User: A loop arginine stands out at this site on the ribonuclease P protein component from Chloroflexota, and a nanobody reaches it from both framework and CDR3.

Target: MRGEQYLTKNKQYEAVYHNGNYQAGKELVFRILPNGLDFSRCGIVVSRNVGKAVVRNKVKRRVREILGKITLHPGFDIVVIARASAAEAKYSEIKKTAEDILLRAGLLAGEYEGSSSKTD

Starting nanobody: EVQLQASGGGLVQPGGSLRLSCAASGITYIIHLMSWYRQAPGKQREVVATIDDNGRTDYQDSVEGRFTISRDMAKNTVYLQMNSLKPEDTAVYFCNALFIERYFSEYWGQGTQVTVSS

A model of the two together, with the target as the first chain:
Amino acid sequence: MRGEQYLTKNKQYEAVYHNGNYQAGKELVFRILPNGLDFSRCGIVVSRNVGKAVVRNKVKRRVREILGKITLHPGFDIVVIARASAAEAKYSEIKKTAEDILLRAGLLAGEYEGSSSKTD
Amino acid sequence: EVQLQASGGGLVQPGGSLRLSCAASGITYIIHLMSWYRQAPGKQREVVATIDDNGRTDYQDSVEGRFTISRDMAKNTVYLQMNSLKPEDTAVYFCNALFIERYFSEYWGQGTQVTVSS
């Protein structure tokens, strides 16, 4: 269900902030928490270091677009933090970082799972 | 203002040990993630080790078992114990802190050089 693909409440974000596991990449940091549901939810936050509001909104939109194209295993609440380097990175670089983190964390589903990858 | 001061780098022979320290000052809140990164000449900066506010740790595959990250919550200081050092560990090492206030904020320390050579 599409409306349940995003974190929408402060309590959801706070649970992830305090209890989730980190996975860091060059442009992004993920914090991932099992949620006990049959679907996953993503929230996107942008570091203050990214820049002014216009820049932060552009980066947030780009990250949301990338995540919207990825099929995730169900059962996780995820906060994705965009780092300052995300403002200077190409779309393809941010996409690769997101995919690499999700693959390592074991959250990618579908055809991407068909490739042999390291998962911790 | 938040400042991170990294120290403890130096020259060491292969198989040797070093301990890096990173002290955070200007902090009135809890640091959510502290990390060590490194950058070798001509390479991109890469994450080496992280420790979160619950004490959970994560390591780059190439250093796991040799490096240990730890923190002193009272001093807002993170440490990196580096054992069994190899020439490929030669790099400038940077500490990093991620905070939640109203927004996520990220701070970097100045680098400290680690050189491993015979």

How do they meet?

Model: That arginine is target R83, held by binder Y37 and E106. Binder F104 packs against target Y17, V45 and I81, while CDR1 and CDR2 meet the strand carrying target Y22. Numbering is sequential along each chain, with no antibody scheme. Every structure and outcome here is a model's prediction, not a laboratory measurement.

User: Any binding penalty from I100Y/E106D in the first round?

Model: None; it's a predicted bonus, and this becomes the running best. In CDR3, the shorter D106 keeps the salt bridge to target R83 and the backbone hydrogen bond to target N49, and now packs against R83. Y100 only grazes target Y17, where isoleucine packed, while binder H32 gains contact with target Y22. Neither substitution can take sole credit.

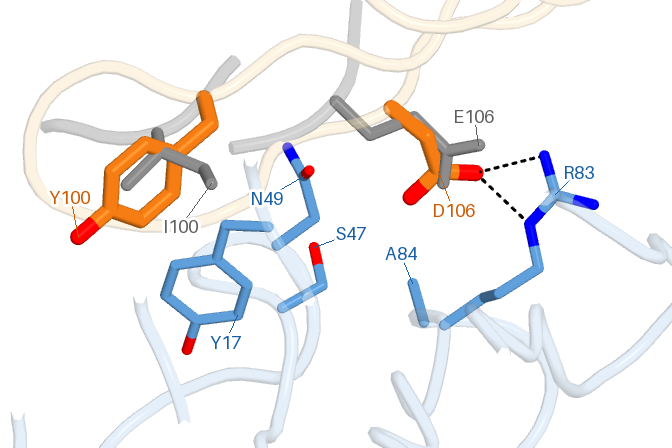
E106D and I100Y near target Y17, N49 and R83, with old side chains gray, new ones orange and target residues blue. Each close-up shows one of several predicted models, with close polar atoms joined by dashes; some don't hold up in repeat predictions, and the text doesn't count them.

User: Does Y100D/D106P reduce affinity?

Model: Yes, predicted affinity falls sharply, and no reliable pose emerges. Proline has neither the charge that pairs with target R83 nor a backbone NH, which may explain it.

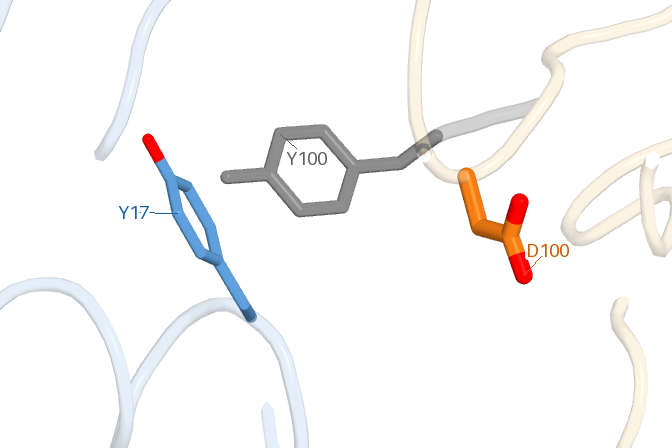
Y100D beside target Y17, overlaid on the earlier pose.

User: Were the binder to carry N96D/Y100F, how would it fare?

Model: Likely far worse than the running best, with no dependable placement. Binder N96 in CDR3 hydrogen-bonds to target R83, so aspartate looks compatible, and phenylalanine removes only a hydroxyl. The contacts don't explain this drop.

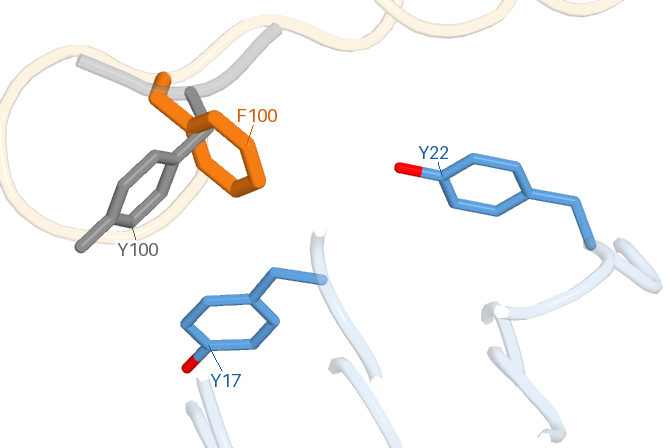
Y100F near target Y17 and Y22, overlaid on the earlier pose.

User: Could D53R/D58N weaken the interaction?

Model: Yes, the model expects it to. These CDR2 substitutions remove salt bridges to target R31 and R104, and neither new residue makes a firm contact. An arginine near R31 may also be repelled.

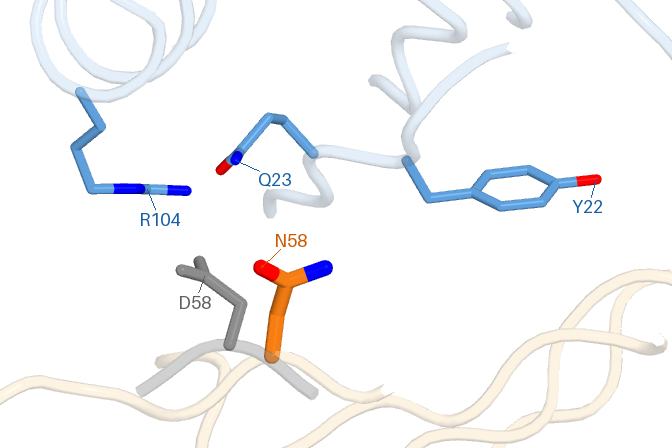
D58N with target Y22, Q23 and R104.

User: Any penalty from F104W/S105E?

Model: None; the prediction improves, so both CDR3 substitutions carry forward. W104 keeps phenylalanine's packing on target Y17, V45 and I81 and its backbone pairing with target R48, adding packing on S47 and a hydrogen bond to Y17. E105 only brushes the target, so the larger ring is the plausible, unproven cause.

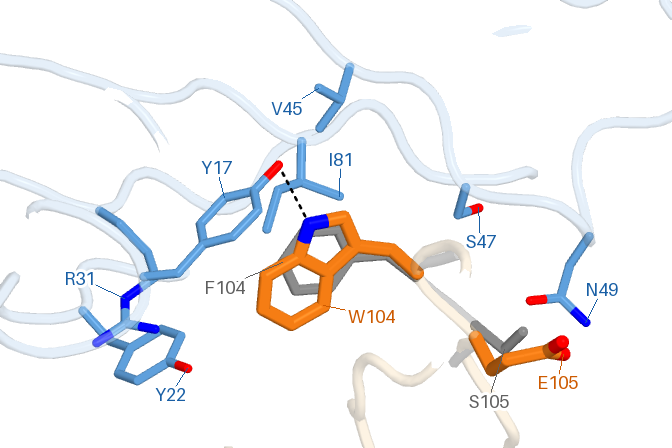
F104W and S105E among target Y17, V45, S47, N49 and I81.

User: Does N96D/Y100M lower affinity?

Model: Yes, steeply in the prediction, and the pose is uncertain. Binder Y100 packs on target Y17 in the running best, and flexible methionine may replace its ring poorly. N96D recurs too, so either could be responsible.

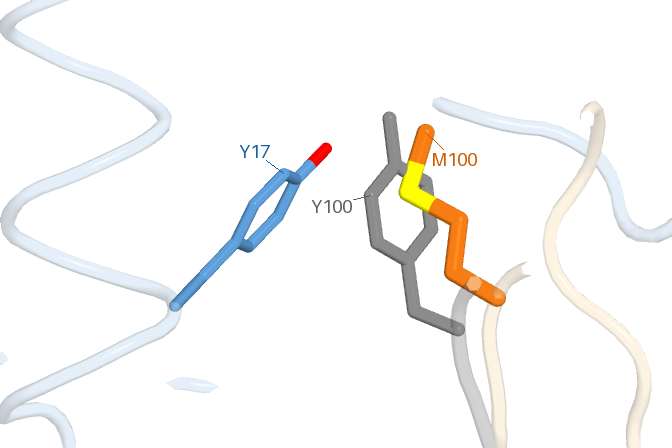
Y100M beside target Y17.

User: How would T50N/Y59W/E105W fare?

Model: Likely far worse. In CDR2, position 50 stays marginal and W59 loses the backbone hydrogen bond to target R104. W105 gains packing on target R48 and N49, but gives up an acid beside an arginine, a possibly costly trade.

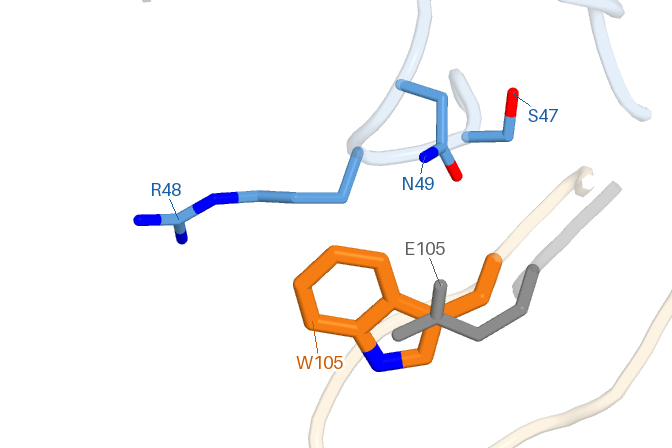
E105W against target S47, R48 and N49.

User: Could N96Y/Y103Q/D106E weaken binding?

Model: Yes, the expected loss is large. Binder Y96 packs on target R83 instead of hydrogen-bonding, Q103 still packs on target R48, and E106 adds hydrogen bonds to target S47 and A84. Yet links to target G25, E93 and R104 disappear, suggesting that bulk around R83 shifts the binder.

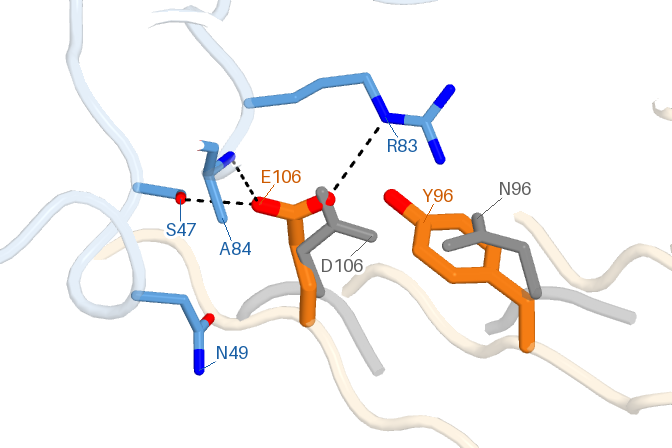
D106E and N96Y around target S47, N49, R83 and A84.

User: Any binding cost to D52N/R56G/Y103K?

Model: Yes, a predicted penalty. In CDR2, N52 still packs on target Y22, but G56 loses the hold on target N21. Binder K103 gives up packing on target R48 and sits near the target's own R56, where like charges probably repel.

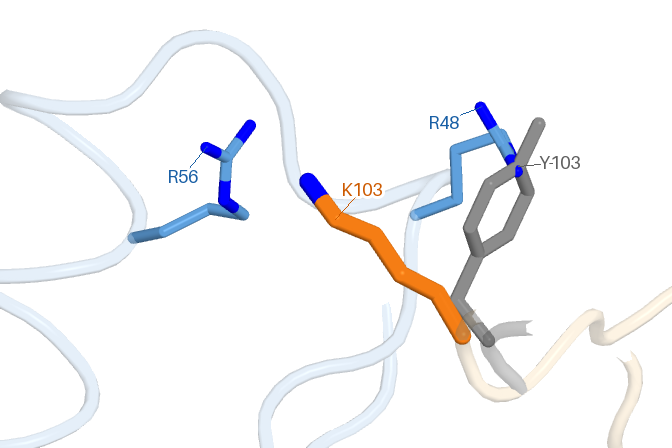
Y103K near target R48 and R56.

User: Does Y100E/D106N reduce affinity?

Model: Yes, modelled affinity drops greatly, without a trustworthy pose. Asparagine keeps aspartate's shape but cannot form the salt bridge to target R83, and glutamate removes the ring beside target Y17. Both losses may matter.

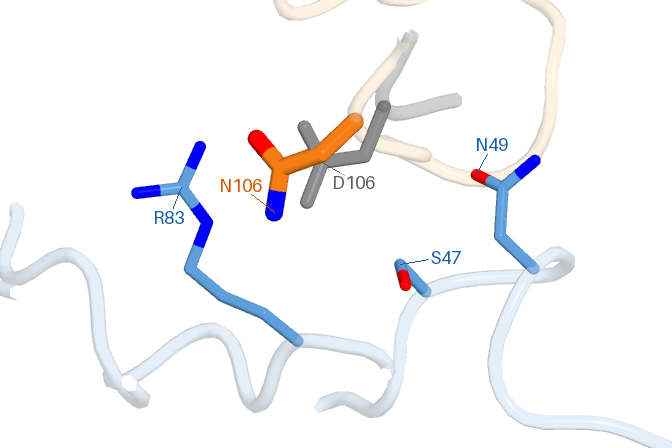
D106N near target S47, N49 and R83, overlaid on the earlier pose.

User: Were it to carry L33K/R56W/Y59F, how would it compare?

Model: Likely far worse, with no settled pose. Binder L33 in CDR1 packs on target Y22, a snug contact that may not suit charged lysine. Binder residues that bond to target N21 and R104 also change, obscuring the cause.

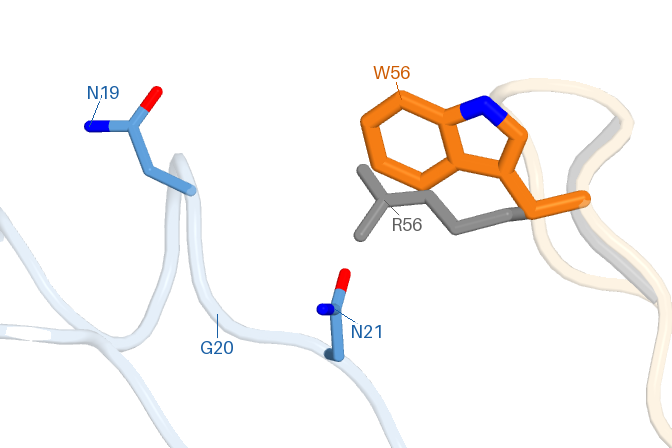
R56W near target N19, G20 and N21, overlaid on the earlier pose.

User: Could N96L/Y103N/Y107W weaken the interaction?

Model: Yes, greatly in the model, which cannot place the binder reliably. Leucine's side chain cannot hydrogen-bond to target R83, and asparagine offers target R48 less packing surface, both plausible costs. Binder Y107 only skims target N49 beforehand.

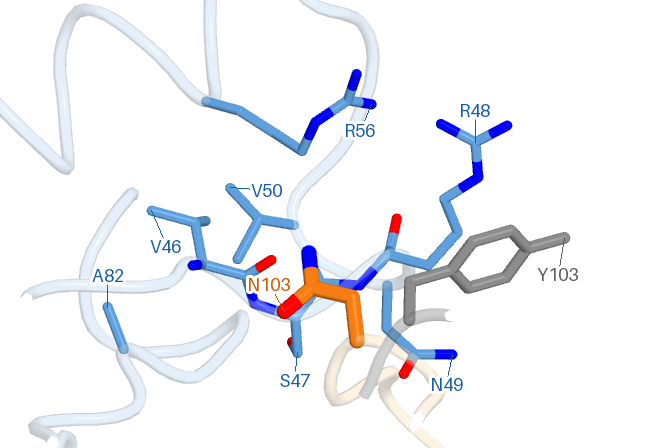
Y103N near target R48, N49 and R56, overlaid on the earlier pose.

User: Any penalty from H32W/L33H?

Model: Yes, a large predicted one, with the pose unresolved. Binder H32 only grazes target Y22 and R31, while L33 packs on Y22. Added bulk and polarity may disturb that CDR1 fit.

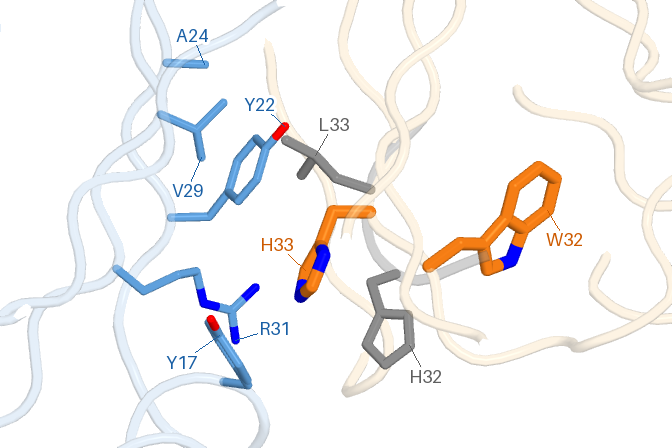
L33H and H32W near target Y22, V29 and R31.

User: Does D58N/R102G/Y103I reduce affinity?

Model: No, predicted affinity rises, making this the running best. Binder N58 trades the salt bridge to target R104 for a hydrogen bond to target Y22's backbone, and I103 keeps packing on target R48. Position 102 has no steady contact either way, though shedding its positive charge may suit this basic surface. D58N also features in the fourth round, pointing tentatively to D53R as the problem there.

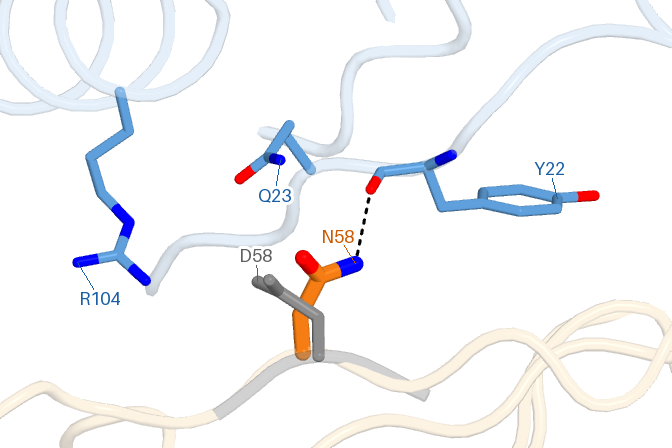
D58N with target Y22, Q23 and R104.

User: How would I30P/H32D/R56N fare?

Model: Likely better, and all three carry forward. The contacts show no gain: binder position 30 stays clear of the target, D32 grazes target Y22 and R31, and N56 gives up the hydrogen bond and packing with target N21. A more negative binder may simply complement the target better.

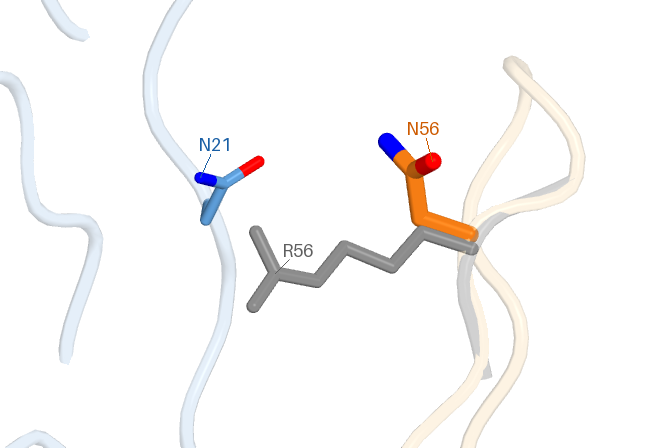
R56N beside target N21.

User: Could L33M/N58L/Y100M weaken binding?

Model: Yes, the prediction is far worse, with no convincing pose. Leucine cannot reproduce binder N58's hydrogen bonds to target Y22 and Q23, and the methionines may pack less well on target Y22 and Y17.

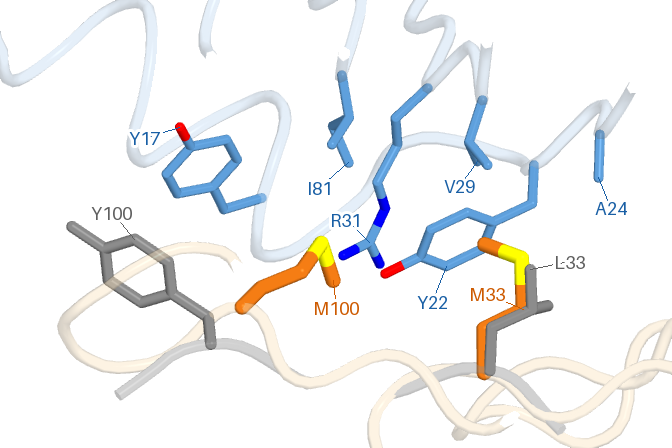
L33M and Y100M near target Y17, Y22 and V29, overlaid on the earlier pose.

User: Which design comes out best?

Model: The one from the fifteenth round, predicted to be far better than the start, with a confident interface: EVQLQASGGGLVQPGGSLRLSCAASGITYPIDLMSWYRQAPGKQREVVATIDDNGNTNYQDSVEGRFTISRDMAKNTVYLQMNSLKPEDTAVYFCNALFYEGIWEDYWGQGTQVTVSS

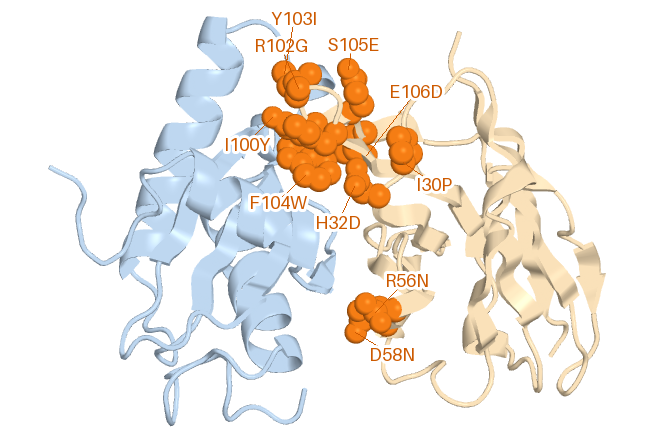
The final complex, target pale blue and binder pale orange, with side chains that differ from the start as orange spheres.

User: What does this target want from a binder?

Model: The predictions favor surrounding target R83 with a short acid at binder 106, hydrogen bonds from Y37 and N96, and packing from W108. They favor tryptophan at binder 104 against target Y17, V45, S47 and I81, with Y100 also on Y17. Target R48 takes packing from binder I103 and salt bridges from E101 and E105. Along the target's Y22 strand, they favor leucine at binder 33 and hydrogen-bonding asparagine at 58.

They disfavor new positive charges near the target's arginines, losing the acid at binder 106, and replacing binder L33, N96 or Y100. Because substitutions always come in groups here, each preference remains an inference.